The target is a DUF2384 domain-containing protein.

Target sequence: MSVETLVTPASRYETPELVEFADSVVRTELTRAAVPALVRLAEGWQLGAERMCGLLGGISQSTWYAWKQGAPNELSVDQLTRASYLLGIYSALHALFREPLADQWVTRPNTNPLFGGRPPIELMAWGGIVALSQVREMLDGARGGL

Starting minibinder sequence: MSDEARIVANLIEAILPFASDDDDDDDDEILEALVRVAAYMEKRLRKRAESSDDDDDDEDKAKVLRFGRLLKILLRFLERRRRRRR

A model of the two together, with the target as the first chain:
Amino acid sequence: MSVETLVTPASRYETPELVEFADSVVRTELTRAAVPALVRLAEGWQLGAERMCGLLGGISQSTWYAWKQGAPNELSVDQLTRASYLLGIYSALHALFREPLADQWVTRPNTNPLFGGRPPIELMAWGGIVALSQVREMLDGARGGL
Amino acid sequence: MSDEARIVANLIEAILPFASDDDDDDDDEILEALVRVAAYMEKRLRKRAESSDDDDDDEDKAKVLRFGRLLKILLRFLERRRRRRR
């Protein structure tokens, strides 16, 4: 099953080399690339700071404004994971839909049982990474599993 | 570690569209950062795969190939942009 590595991180015994390694190169370079992409995503979905902060796991609004000004701090693994899902959802929507629906989909009420008639962005903001993965899987299924 | 590698590859793929269609100079900086990550990950994973006898390292080998493919794609976009700027 595709989610067991994220759903059941039951062991606290993580490989120490992975943490030490990622902090020096991967996190720095990925931050440099991901933050501008996240700012563009926020513009495309017309989301304000409060919503973006929630989507990113509860970062402060001052952190978000610093990112927009080109002074991002290094992103955590959790923040990078959320960024991956958010950016992937953005791209999947633009593959599935034309404007304006591609940009409006997350804020429009949605009758799919996953969303229960509410806008998908609400589930994405408070439902955590599990919710983000569910949305991504649903969209991937709609594209034929691309 | 394998979770992190998958997350990194997924993130590179997710970011790339944001840097591939614009005339913005920032796109080159984004692509260069992604190239550095992809090259770094590919090298590290290849070294790990070569040092392991375990038949479960097929996932590590698949990730090496994935980063190799990503690196080729990223370099083509960066090369195209460099020609446009000259």

All structures and effects described here are computed predictions, and none is a measurement.

## Mutant 1: D3L/I12L/F18E

The D3L/I12L/F18E mutant should bind the target far less tightly than the starting design, which remains the baseline. In the baseline, binder F18 on helix 1 rests against target A37, L41, L87 and Y90 and makes a backbone hydrogen bond to target R40. Binder I12 only grazes target L30, and binder D3 has no stable contact. The mutant cannot be placed reliably on the target. A carboxylate in the largely hydrophobic site of F18 is the likeliest cause, although that replacement is not tested alone.

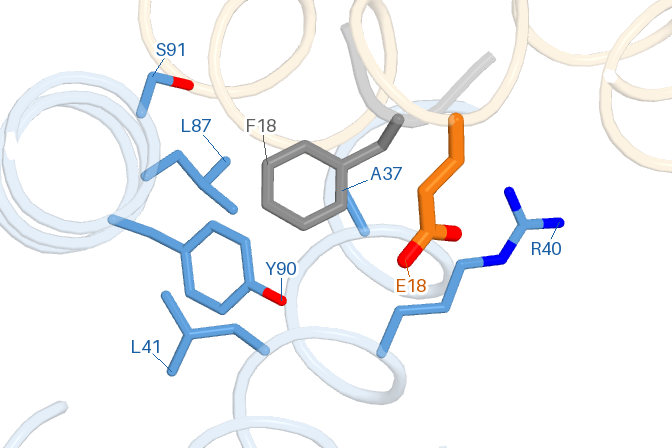
F18E overlaid on the baseline pose, with the old side chain in gray, the new one in orange and target A37, R40, L41, L87 and Y90 in blue. The close-ups each come from a single predicted structure, whose polar contacts are dashed; only those that persist from model to model count as bonds in the text.

## Mutant 2: E4Q/Y40A

Per the model, binding after E4Q/Y40A moves neither up nor down, and the baseline is kept. Binder E4 lightly touches target A22, whereas Q4 lies against target E17, L18 and F21 and hydrogen bonds to the F21 backbone. On binder helix 2, Y40A trades packing against target V25 and V26 for a marginal contact with V26, while binder R48 gains target P16. The gains and losses may offset each other.

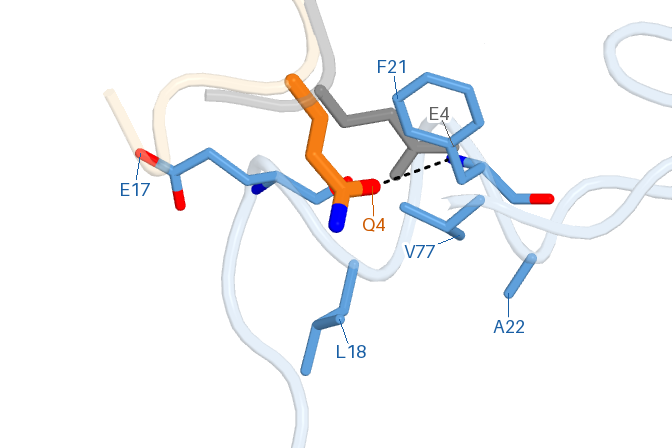
Binder E4Q with target E17, L18, F21 and A22.

## Mutant 3: M1R/R6Q/I7H

For the binder in complex with the target, M1R/R6Q/I7H is predicted to be an affinity-neutral change, and it is not adopted. None of the three original binder residues holds a stable contact. Of the new ones, only H7 reaches the target, brushing its F21 and S84. Binder V37 also picks up target V26. The replaced side chains appear peripheral in this pose.

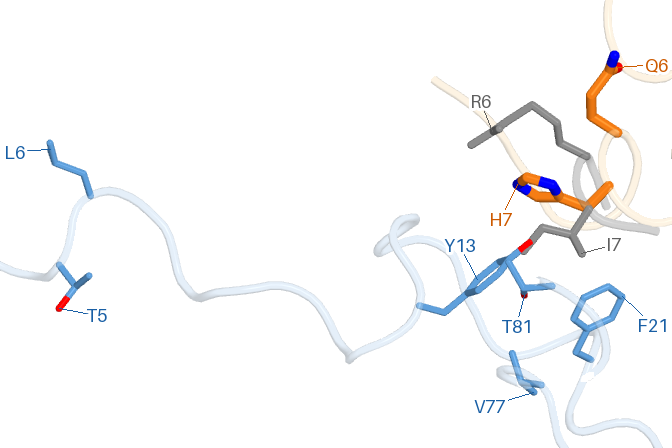
Binder I7H and R6Q with target Y13, F21, V77 and T81.

## Mutant 4: E4Q/L34Y

The E4Q/L34Y mutant is expected to bind far less tightly than the baseline and is discarded. No dependable bound arrangement emerges. In the baseline, binder L34 on helix 2 sits against target A33, a close approach that may leave no room for a tyrosine ring. Because E4Q is tolerated in mutant 2, L34Y is the more probable cause.

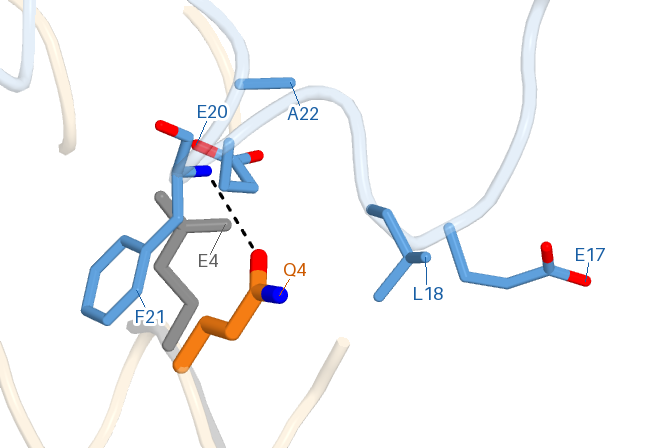
Binder E4Q with target E17, L18, E20, F21 and A22.

## Mutant 5: A33S/R44F/D56E

Modelled binding after A33S/R44F/D56E stays about level with the baseline, which is retained. Binder A33 contacts target R32, whereas S33 packs against target E29 and hydrogen bonds to it. Binder F44 makes a faint contact with target L18 where R44 has none, and binder position 56 on helix 3 remains unengaged. Binder Y40 loses target V25. The new hydrogen bond may add little because water competes for the same groups.

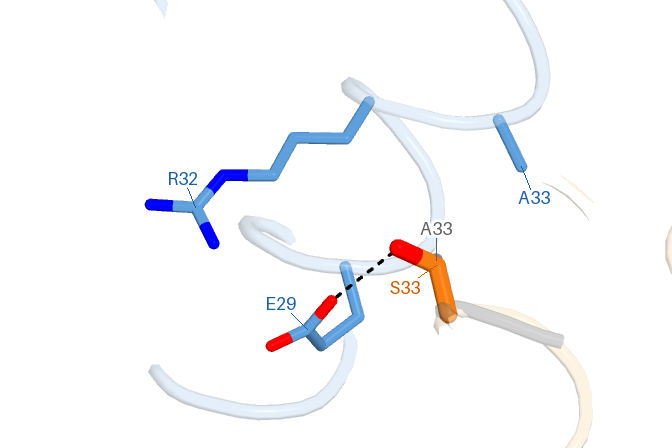
Binder A33S with target E29, R32 and A33.

## Mutant 6: V8I/D24R

V8I/D24R is predicted to be an affinity-enhancing change, and both replacements enter the baseline. Binder V8 packs only against target L30, while I8, larger by one carbon, reaches target F21, V26 and L30. In the loop after binder helix 1, D24 forms a salt bridge with target R40. Binder R24 instead lies along that arginine, despite their like charges, and pairs with target E43. Fuller coverage of a hydrophobic patch and the new ion pair are both plausible contributors, but their effects cannot be separated.

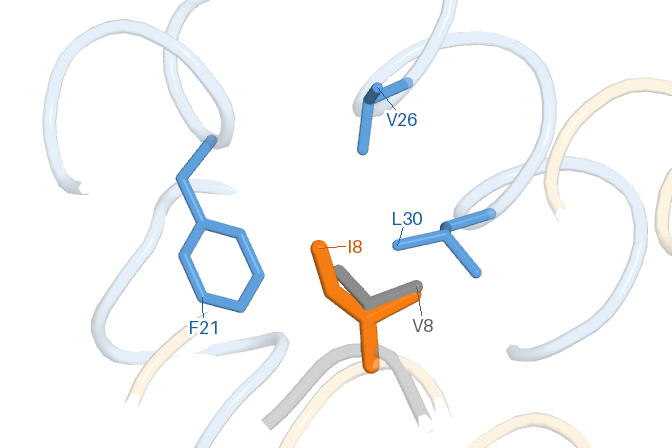
Binder V8I with target F21, V26 and L30.

## Mutant 7: I7L/L34R

The I7L/L34R mutant should, by prediction, bind far less tightly than the new baseline, and it is dropped. In that baseline, binder I7 contacts target F21 and binder L34 contacts target A33. The mutant has no reliable placement. I7L is conservative, whereas L34R brings a long, charged side chain to a nonpolar contact. Together with mutant 4, this suggests that binder position 34 accommodates larger, more polar residues poorly.

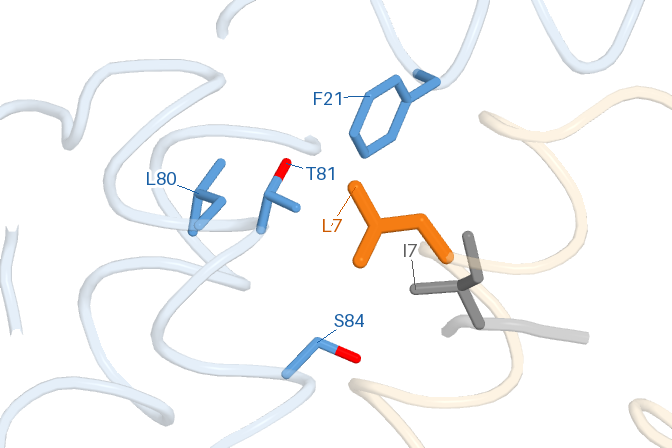
Binder I7L with target F21, L80, T81 and S84.

## Mutant 8: A33D/V37I

Per the model, binding after A33D/V37I moves sharply downward, so the baseline stands. Binder position 33 exchanges packing against target E29 for a salt bridge with target R32, and binder I37 meets target E29 and L30 just as V37 does. These contacts do not explain the loss. The aspartate may be repelled by target E29, or the isoleucine may crowd an already snug site.

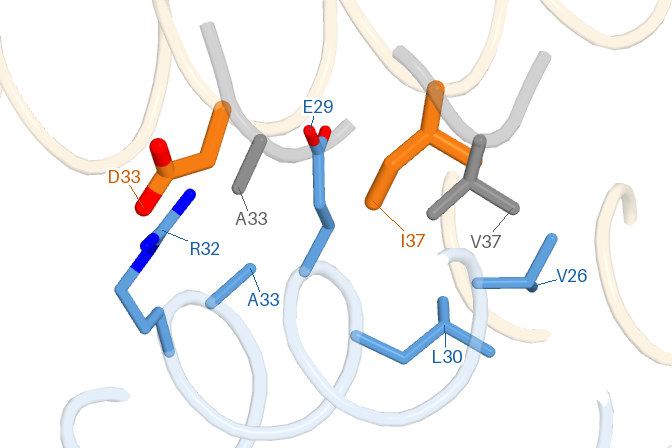
Binder V37I and A33D with target V26, E29, L30 and R32.

## Mutant 9: A14M/D21T

In the computed complex, A14M/D21T is an affinity-neutral change and is not carried forward. Binder A14 rests on target L87, and the longer M14 meets the adjacent G88 instead. Binder position 21 has no lasting contact as either aspartate or threonine. One small packing interaction seems simply to substitute for another.

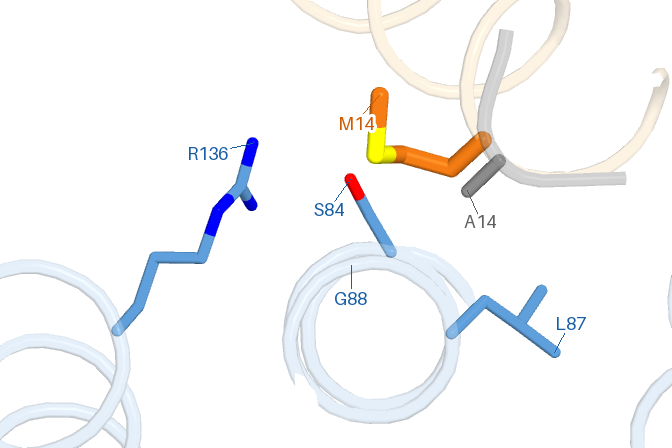
Binder A14M with target S84, L87 and G88.

## Mutant 10: D26E/I30E

The D26E/I30E mutant is expected to bind about as well as the baseline, which is unchanged. D26E removes a slight contact with target P36, while binder E30 keeps the packing of I30 against target A33 and P36, presumably through its methylene groups. The pose shifts: binder D21 pairs with target R40, binder A14 gains target S84, and binder E4 approaches the like-charged target D23. Meanwhile binder I7 and I8 lose target F21, and binder F18 loses target L41. The rearrangement appears roughly to balance out.

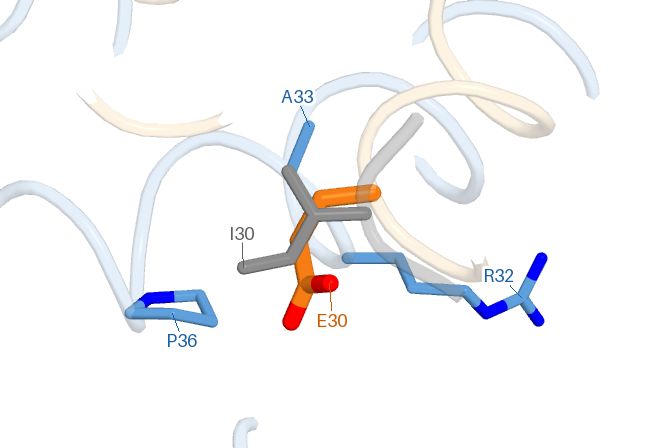
Binder I30E with target R32, A33 and P36.

## Mutant 11: M1K/A33P

Computed binding after M1K/A33P shows no clear movement relative to the baseline, and neither replacement is kept. Binder M1 skims target E20, and K1 has no persistent partner. Binder P33 preserves the alanine's contact with target E29 and adds target R32. Proline usually destabilizes a helix, but any such cost is not evident here.

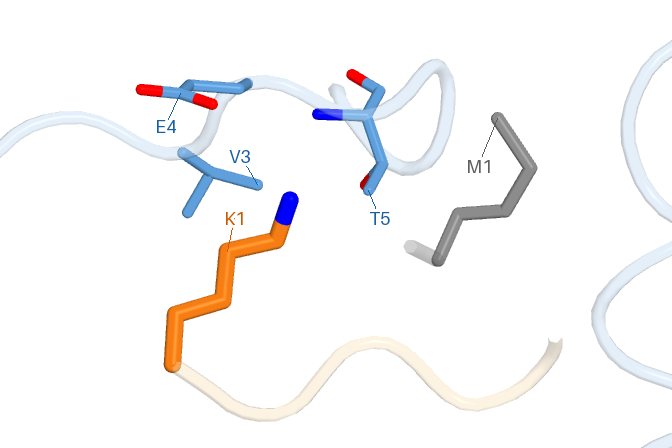
Binder M1K with target V3, E4 and T5, the baseline binder overlaid on the mutant pose.

## Mutant 12: A33R/R36H

A33R/R36H is modelled as affinity-neutral, leaving the baseline in place. Binder R36 forms a salt bridge with target E29 while lying near the like-charged target R32. Binder H36 scarcely reaches E29, but binder R33 takes over the bridge and packs against target R32. A cation one helical turn away thus seems able to serve the same carboxylate. Elsewhere, binder A14 moves from target L87 to S84, binder F18 loses its packing with target R40, and binder R44 loses its bridge to target D23.

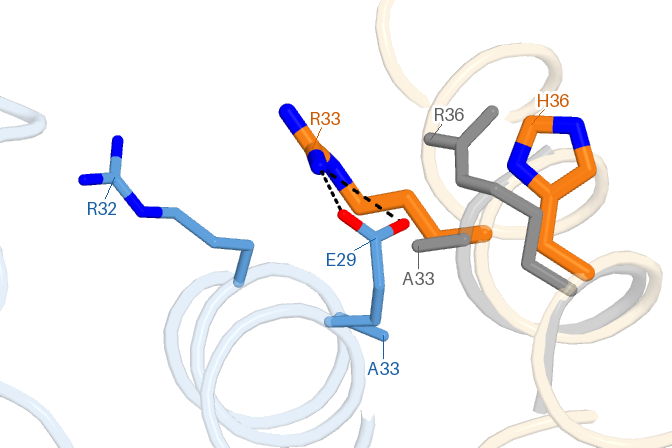
Binder A33R and R36H with target E29, R32 and A33.

## Mutant 13: E4L/V37R

The E4L/V37R mutant is predicted to bind far less tightly than the baseline and is set aside. Binder L4 keeps target F21, adds target D23 and removes a negative charge near target E20, none of which looks harmful. Binder R37 retains the valine's contacts with target E29 and L30 and adds V26. However, binder I7 loses target F21, binder R36 no longer packs against target E29, and binder Y40 loses its hydrogen bond to target D23. A bulky, charged residue at position 37 may disturb its neighbors, although E4L cannot be excluded.

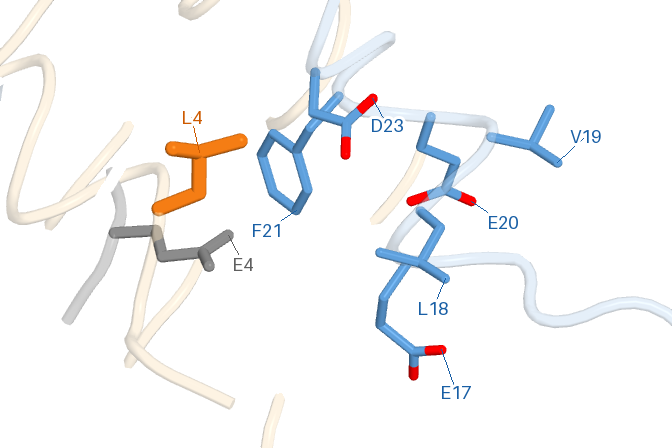
Binder E4L with target L18, E20, F21 and D23.

## Mutant 14: D21N/R44L

Per the model, D21N/R44L leaves binding about where it is, and the baseline carries on. Binder position 21 stays out of contact. R44L gives up salt bridges to target E20 and D23 for a glancing contact with target L18. Binder E4 gains a hydrogen bond to the target F21 backbone, and binder I8 and M41 gain target E20. Either these additions compensate or the bridges contribute little.

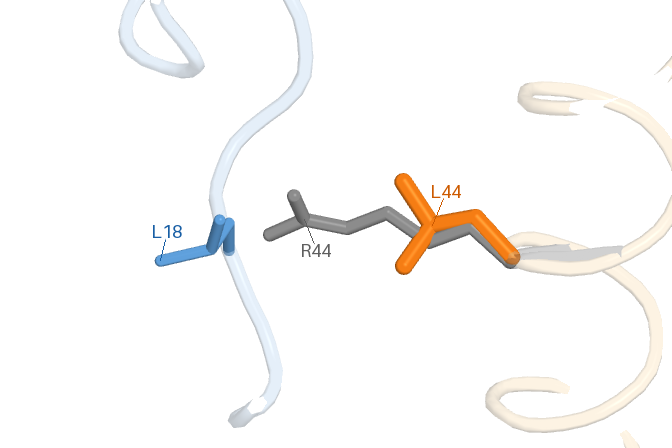
Binder R44L with target L18, the baseline binder overlaid on the mutant pose.

## Mutant 15: S2Y/I30Y/Y40I

For the complex, S2Y/I30Y/Y40I is a predicted affinity-neutral change and is not retained. Binder Y2 just reaches target V77, where S2 has no stable contact. Binder Y30 covers target A33 and P36 as I30 does, suggesting room for varied side chains. Y40I loses the hydrogen bond and packing with target D23 and loosens contact with target V25 and V26, while binder A33 gains target R32. As in mutant 2, the tyrosine at position 40 appears dispensable.

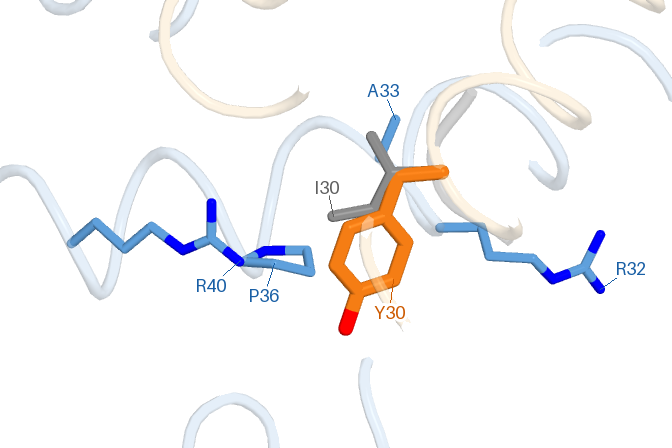
Binder I30Y with target R32, A33, P36 and R40.

## Mutant 16: E4N/L11W/Y40P

The E4N/L11W/Y40P mutant is expected to bind far less tightly than the baseline and is rejected. Binder L11 sits among target L30, L80, A83 and S84, and W11 extends further to target F21, A34 and L87. Binder I8, however, loses target F21 and L30, suggesting that the indole displaces it. Binder P40 keeps none of the tyrosine's contacts and may distort helix 2, where R44 loses its bridge to target D23. Binder position 4 shifts from target F21 to L18 and A22. Overpacking and helix disruption are both plausible causes.

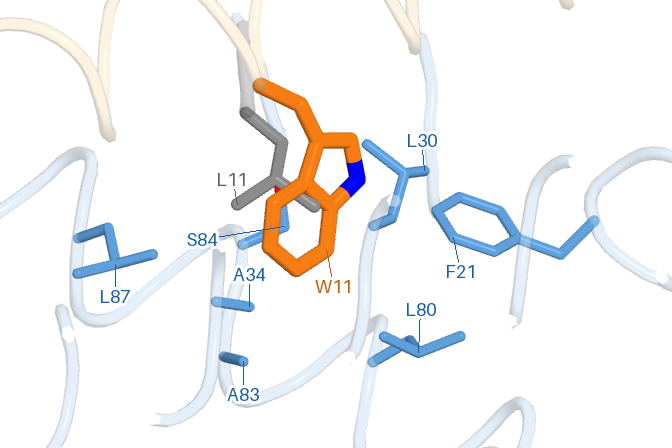
Binder L11W with target F21, L30, A34, L80, A83, S84 and L87.

## Mutant 17: P17D/F18I/Y40K

Per the model, binding after P17D/F18I/Y40K moves upward relative to the baseline, and all three replacements are adopted. Binder P17 hardly meets target S91, whereas D17 packs against it and forms a hydrogen bond. Binder I18 keeps target R40, L87 and Y90 but gives up A37, L41 and the backbone hydrogen bond. Unlike the glutamate of mutant 1, it keeps this site hydrophobic. Binder K40 replaces the tyrosine's hydrogen bond to target D23 with a salt bridge, leaving target V25 and V26.

In addition, binder I7 gains a backbone hydrogen bond to target S84, binder I15 reaches target L87, and binder M41 meets target E20. Better polar pairing and a resettled helix 1 may both help, but no single replacement can be credited.

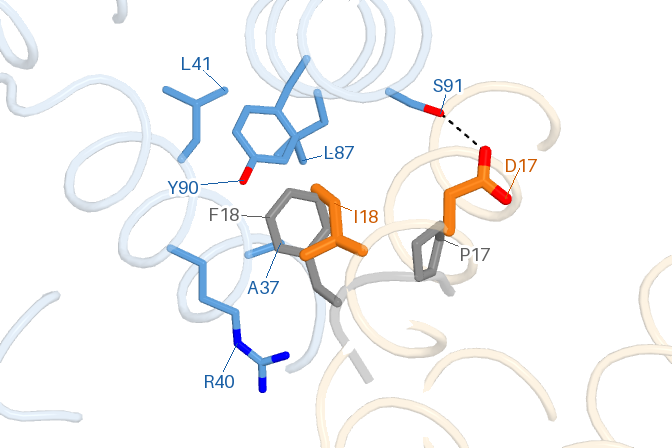
Binder F18I and P17D with target A37, R40, L41, L87, Y90 and S91.

## Final design and target preferences

The best design overall is V8I/P17D/F18I/D24R/Y40K, with a confidently modelled interface and tighter predicted binding than the start.

Final sequence: MSDEARIIANLIEAILDIASDDDRDDDDEILEALVRVAAKMEKRLRKRAESSDDDDDDEDKAKVLRFGRLLKILLRFLERRRRRRR

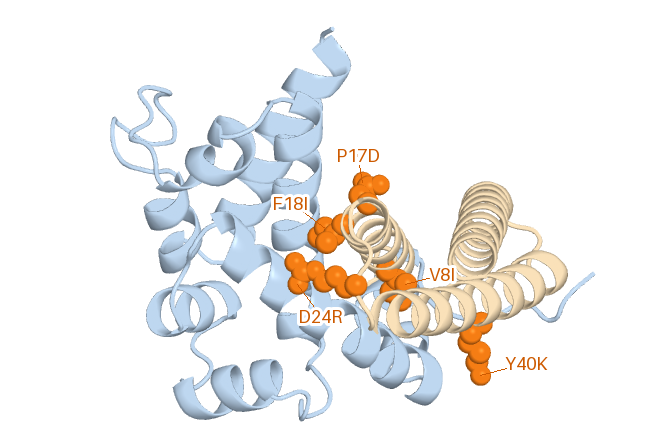
The final complex, with the target in pale blue, the binder in pale orange and side chains that differ from the start as orange spheres.

The predictions favor a core of moderately sized hydrophobic side chains, although every positional preference is inferred from combined replacements. Binder I8, L11, I15 and I18 on helix 1 cover target F21, L30, A33, A34, L87 and Y90, while binder L34 and V37 on helix 2 close against target E29, L30 and A33.

Around this core, the predictions favor complementary polar residues. Binder D17 hydrogen bonds to target S91, binder D22, D26 and D27 pair with target R40, and binder R24 pairs with target E43. Cations along helix 2 match the target's acidic stretch, with binder R36 at target E29, binder K40 and R44 at target D23, and binder R48 at target E20. Binder positions 30, 40 and 44 accept varied side chains.

The changes to avoid are those most suspect in the large predicted losses: a charge at binder position 18, larger residues at 34 or 37, aspartate at 33, tryptophan at 11 and proline at 40. Added contacts alone do not ensure tighter predicted binding, particularly when neighboring residues lose theirs.